The target was the Stage 0 sporulation protein A homolog from Eubacteriales, or possibly one domain of it.

Target sequence: MRNIIIISKNDELKRQLTSILTCTGYPHIYSSYDCMKTLSLVYRLNPKLIIIDMELPSIIFNDLLKLFSQPMKKIMLFIAPHSDVDANILILIKKGYSHFVIHPITEQLLINQVKEIMDQDNS

Starting nanobody, numbered sequentially along the chain: QVQLVESGGGLVQAGGSLRLSCAASGFTSRILVMAWYRQAPGKEREWVAAIAVSNGETKYADSVKGRFTISRDNAKNTVYLQMNSLKPEDTAVYYCYVQAQSPYWGQGTQVTVSA

All structures and binding effects described here were computed rather than measured, and remain predictions however plausible they seem.

## Variant 1: S102→I

Compared with the starting design, the S102→I variant was predicted to be the stronger binder. The serine, in CDR3, had only grazed target F100 and L109. Isoleucine lay against V101 on a target strand and against the helical residues L109, N112 and Q113. Its larger, nonpolar side chain probably covered a surface that serine was too short to fill. This variant became the current lead.

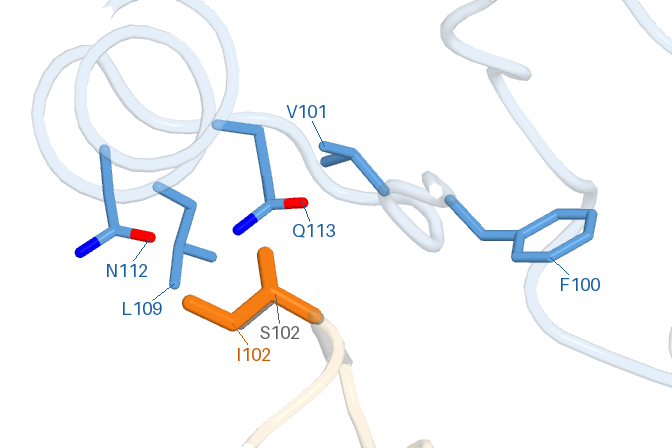
S102→I near target V101, L109, N112 and Q113, with the old side chain in gray, the new one in orange and target residues in blue. Each close-up shows one of several predicted models, with close polar atoms joined by dashes; some don't hold up in repeat predictions, and the text doesn't count them.

## Variant 2: Q101→R

The Q101→R form was modelled to grip the target about as tightly as the current lead. Both residues at this CDR3 position made a backbone-to-backbone hydrogen bond with target I102 and further hydrogen bonds to the backbone of target I102 and P104. Arginine also kept the contact with L109, while trading packing against target I102 for P104. The preserved hydrogen bonds may explain the tolerance. The edit was not kept.

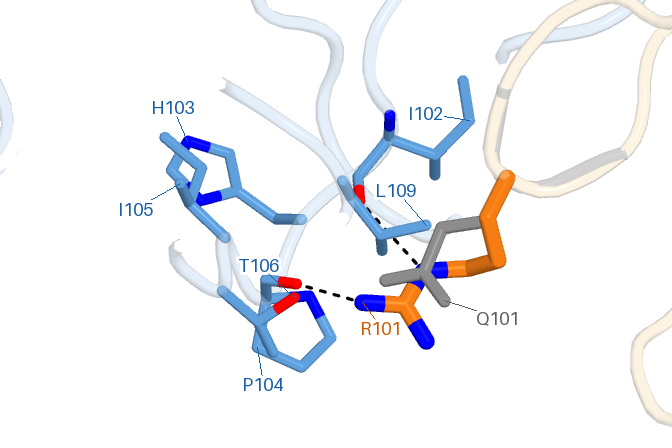
Q101→R beside target I102, P104 and L109.

## Variant 3: A100→I

When A100→I was applied, binding was predicted to strengthen. The contacts did not explain this: alanine and isoleucine alike only skimmed target I102, and hydrogen bonds from binder Y97 and Q99 to the backbone of target S98 and F100, respectively, disappeared. A β-branched residue might favor an extended CDR3 conformation, but that remained conjecture. The edit joined S102→I in the current lead.

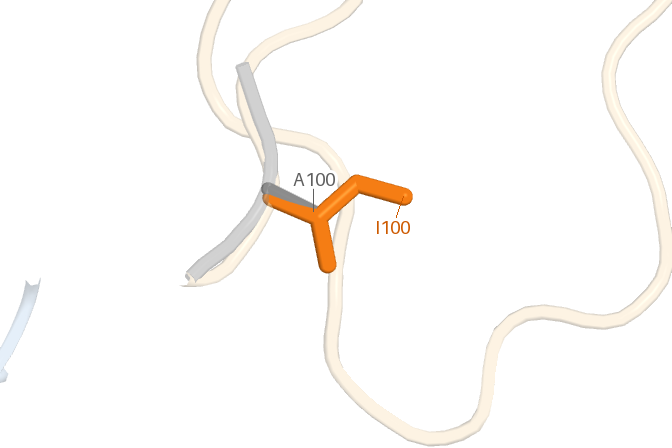
A100→I, with no target residue near enough to be drawn.

## Variant 4: I102→P

I102→P yielded a binder expected to hold the target far less firmly than the current lead. The binder's isoleucine had rested against target V101, L109, N112 and Q113; with proline, no reliable binding arrangement emerged. Proline has little reach, lacks an amide hydrogen and restricts the backbone, so it may have both given up that packing and disturbed the backbone pairing of neighboring binder Q101. Isoleucine was retained.

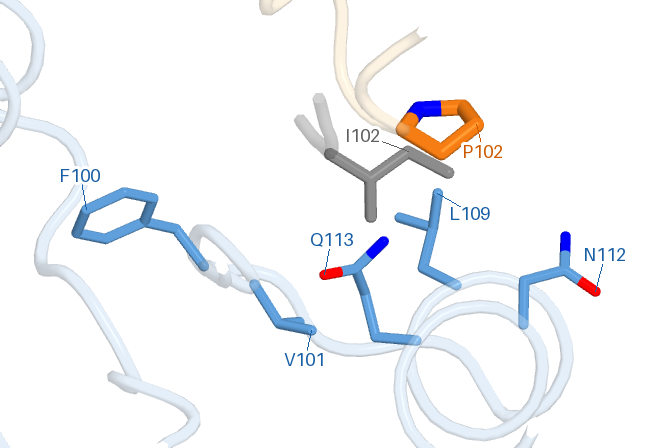
I102→P in the binder, shown with target V101, L109, N112 and Q113.

## Variant 5: Q99→Y

Modelling indicated that Q99→Y greatly weakened the interface. Glutamine at this CDR3 position had sat against target I89 and F100, between a helix and a strand. The tyrosine variant could not be placed on the target with confidence, so its contacts were unknown. One possibility was that a rigid ring tipped with a hydroxyl was too large for this nonpolar site. The edit was discarded.

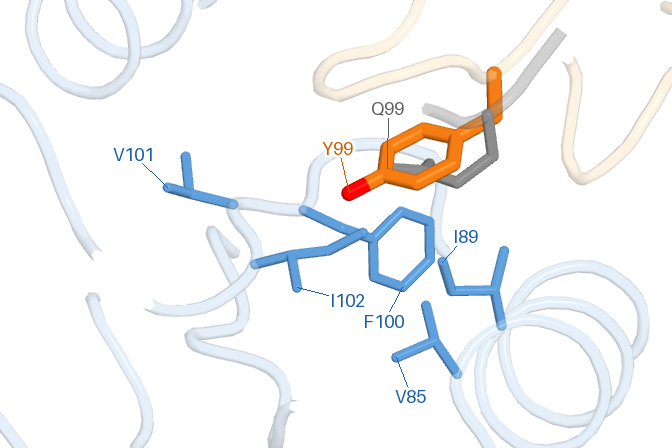
Q99→Y near target I89, F100 and I102.

## Variant 6: Q101→R with I100 present

Against the current lead, which now carried I100, the Q101→R variant was predicted to be about an equally good binder. Arginine again preserved the hydrogen bonds to the backbone of target I102 and P104 and shifted its packing from target I102 to P104. The hydrogen bonds from binder Y97 and Q99 to the target backbone also returned, without evident benefit, suggesting that they were not decisive. Glutamine stayed.

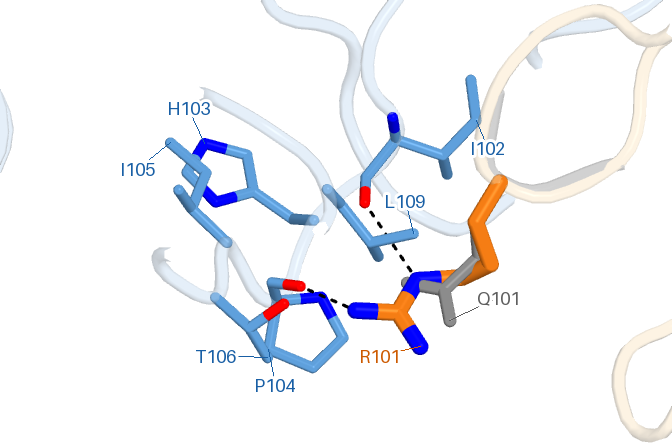
Q101→R in the I100 background, beside target I102, P104 and L109.

## Variant 7: I51→M

The I51→M form was computed to bind roughly as tightly as the current lead. This CDR2 residue made only glancing contact with target L90, whether as isoleucine or as methionine. Exchanging a branched nonpolar side chain for a flexible one thus created no new packing, and the edit was not carried forward.

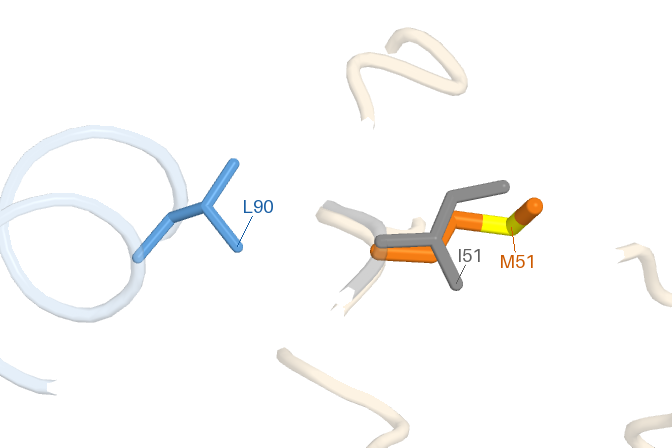
I51→M near target L90.

## Variant 8: S54→T

With S54→T, the hold on the target was expected to remain essentially unchanged. Serine in CDR2 had hydrogen-bonded to target D86 through both its backbone and its side chain, and threonine did the same. Either hydroxyl could serve as a donor to the carboxylate, and the extra methyl group apparently added little. The current lead kept serine.

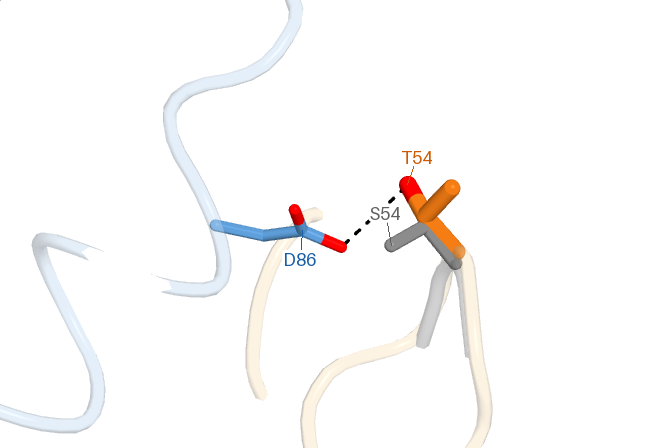
S54→T beside target D86.

## Variant 9: I51→A

I51→A gave a binder whose predicted grip was similar to that of the current lead. Alanine, like isoleucine, merely brushed target L90, although binder S54 gained some packing against target D86. Together with the methionine result, this suggested that the side chain at position 51 contributed little to recognition. The edit was not adopted.

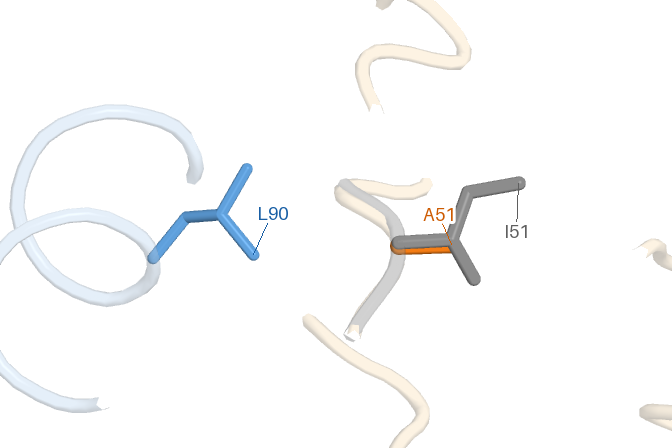
I51→A near target L90.

## Variant 10: I102→R

In the model, I102→R left the interface about as strong as before. Arginine kept the binder's packing against target L109 and N112 and added a hydrogen bond to N112, but gave up V101 and Q113. Nearby, binder Q99 regained its hydrogen bond to the backbone of target F100 and lost contact with target I89, while binder Q101 lost its packing and one hydrogen bond with target I102.

These gains and losses may have cancelled, with the aliphatic stem of arginine partly standing in for isoleucine. The current lead was unchanged.

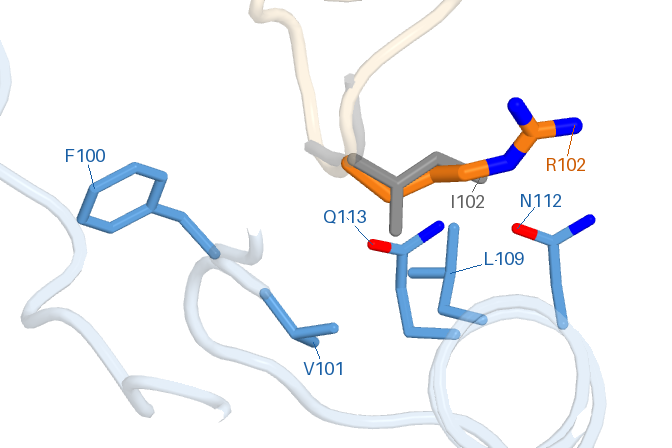
I102→R in the binder, among target V101, L109, N112 and Q113.

## Variant 11: Q99→L

Relative to the current lead, the Q99→L variant was predicted to be the stronger binder. Leucine touched the same target residues as glutamine, I89 and F100, but offered them hydrocarbon in place of a polar amide. It probably matched their chemistry better without the bulk of tyrosine. Binder Y97 also settled against target S98 and recovered its hydrogen bond to that residue's backbone. The edit was added to the current lead.

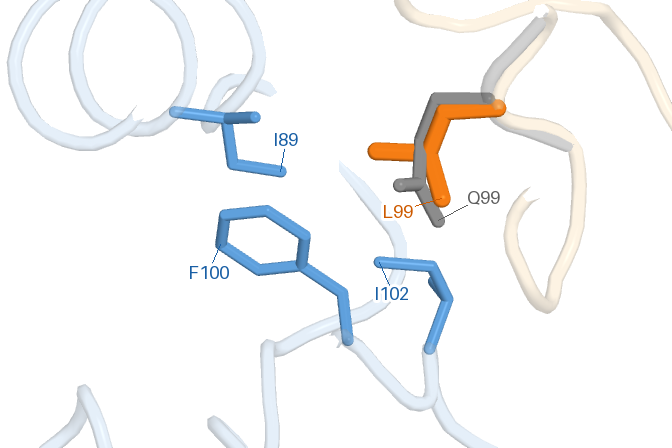
Q99→L beside target I89 and F100.

## Variant 12: L99→F

The L99→F form was modelled to grip the target less tightly than the current lead. Phenylalanine still met target I89 and F100, and binder P103 gained contact with target F100. However, binder L32 lost contact with target I102, and binder Q101 lost hydrogen bonds to the backbone of target I102 and P104.

The ring may have displaced CDR3 from its best fit along the strand. Taken with the tyrosine result, this suggested that the site had limited room for aromatics. Leucine was retained.

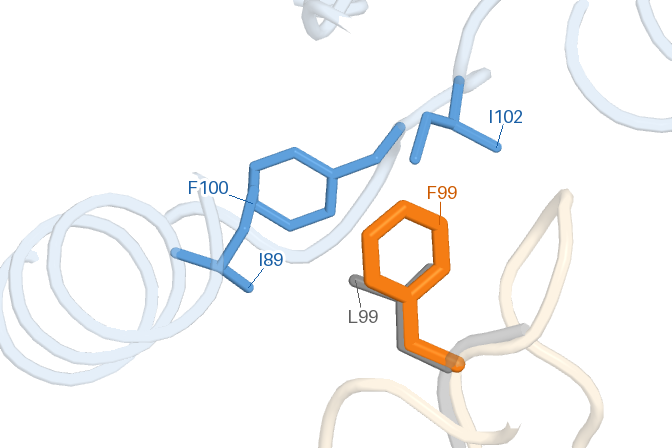
L99→F near target I89, F100 and I102.

## Variant 13: L32→Q

After L32→Q, binding was predicted to persist at about the same strength. Glutamine at this CDR1 position lay against target I102, as leucine had. Binder L99 picked up contact with that residue while binder Q101 stopped packing against it. Target I102 therefore stayed covered, which may be why a polar side chain was tolerated here. The edit was not kept.

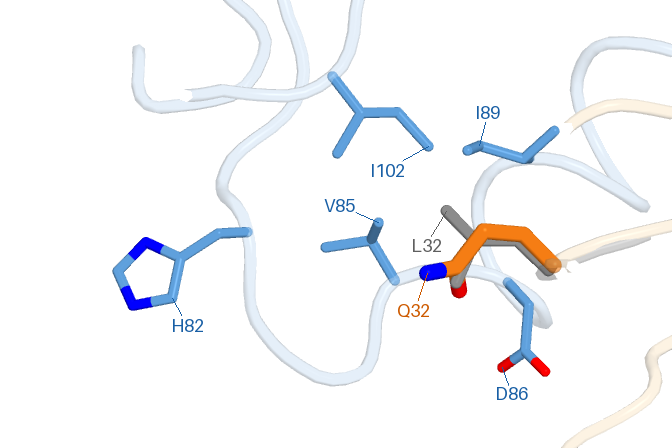
L32→Q near target V85, I89 and I102.

## Variant 14: A52→R

A52→R produced a binder expected to hold the target about as firmly as the current lead. Alanine in CDR2 had fitted against target D86 and L90. Arginine formed a salt bridge with D86 and reached A87, but no longer touched L90. Binder S54 also lost its backbone hydrogen bond to D86, and binder V33 lost contact with target I89. The new charge pair seemed only to replace what it displaced, and alanine stayed.

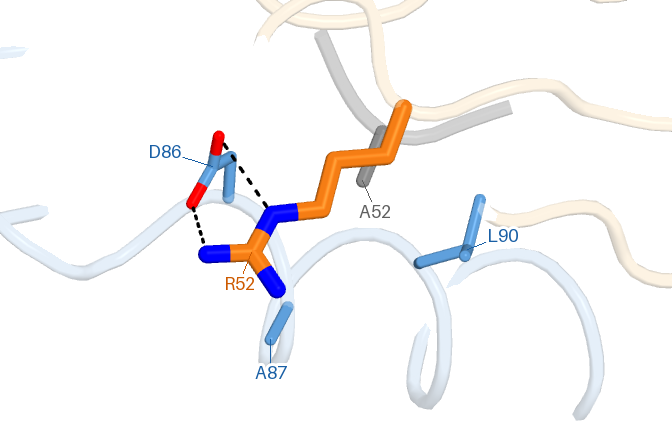
A52→R beside target D86, A87 and L90.

## Variant 15: R30→Q

The calculations indicated that R30→Q left binding largely intact. Arginine in CDR1 had only marginal contact with target D84 and D86, and glutamine had no persistent contact with the target. Despite lying near acidic residues, the arginine had formed no salt bridge, so its charge probably mattered little. The current lead kept R30.

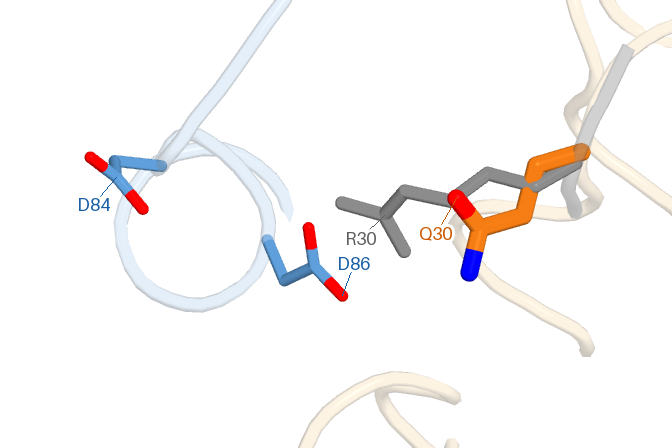
R30→Q near target D84 and D86.

## Variant 16: A50→V

The A50→V variant was predicted to bind about as well as the current lead. Valine extended this CDR2 position's contact from target L90 to I93 as well. Meanwhile, binder A52 lost its packing against target D86, and binder S54 lost its backbone hydrogen bond there. Added nonpolar contact at one end of the helix face may have been offset by a looser fit at the other. The edit was not adopted.

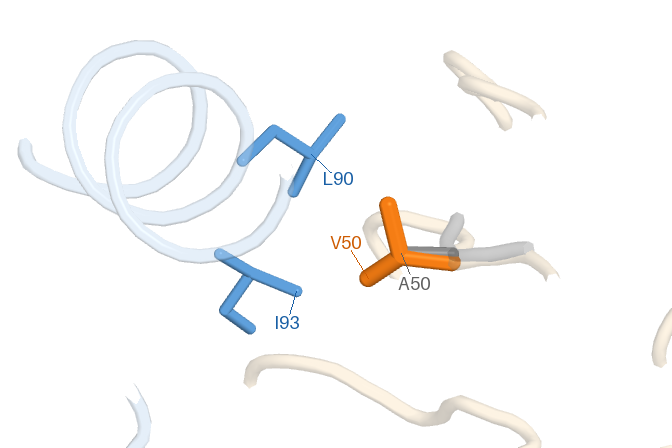
A50→V beside target L90 and I93.

## Final design

The best design was variant 11, which combined Q99→L, A100→I and S102→I, all in CDR3. It was predicted to bind far better than the starting nanobody, and its interface was modelled with confidence.

Final sequence: QVQLVESGGGLVQAGGSLRLSCAASGFTSRILVMAWYRQAPGKEREWVAAIAVSNGETKYADSVKGRFTISRDNAKNTVYLQMNSLKPEDTAVYYCYVLIQIPYWGQGTQVTVSA

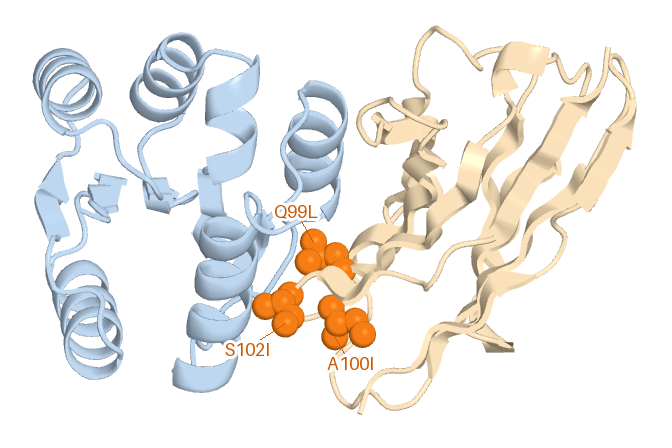
The whole final complex, with the target in pale blue, the binder in pale orange and the side chains that differ from the start as orange spheres.

## What the predictions favored

The predictions favored a CDR3 running along target F100 to P104, with well-sized side chains around its backbone pairing. Binder position 99 did best with leucine, a medium-sized aliphatic residue, against target I89 and F100. Position 101 hydrogen-bonded to the target backbone as either glutamine or arginine. Position 102 benefited from a side chain able to reach target L109 and N112, with isoleucine and arginine performing similarly. Isoleucine was preferred to alanine at position 100, for reasons the contacts did not reveal.

The target helix spanning D86 to K94 supplied the other main surface. Binder V33, W47, A50, A52, E57, K59 and Y97 covered its nonpolar residues, and a serine or threonine at position 54 suited target D86. Binder Y60 made a backbone hydrogen bond with target K94, and binder E44 formed a salt bridge with target K74. Of these positions, only 50, 52 and 54 were varied, and larger residues there brought no predicted gain; nor did the edits at binder positions 30, 32 and 51.

The predictions argued most clearly against proline at binder position 102 and aromatic residues at position 99, especially tyrosine. They also gave no reason to add a salt bridge or extra packing at the expense of the existing CDR2 fit around target D86.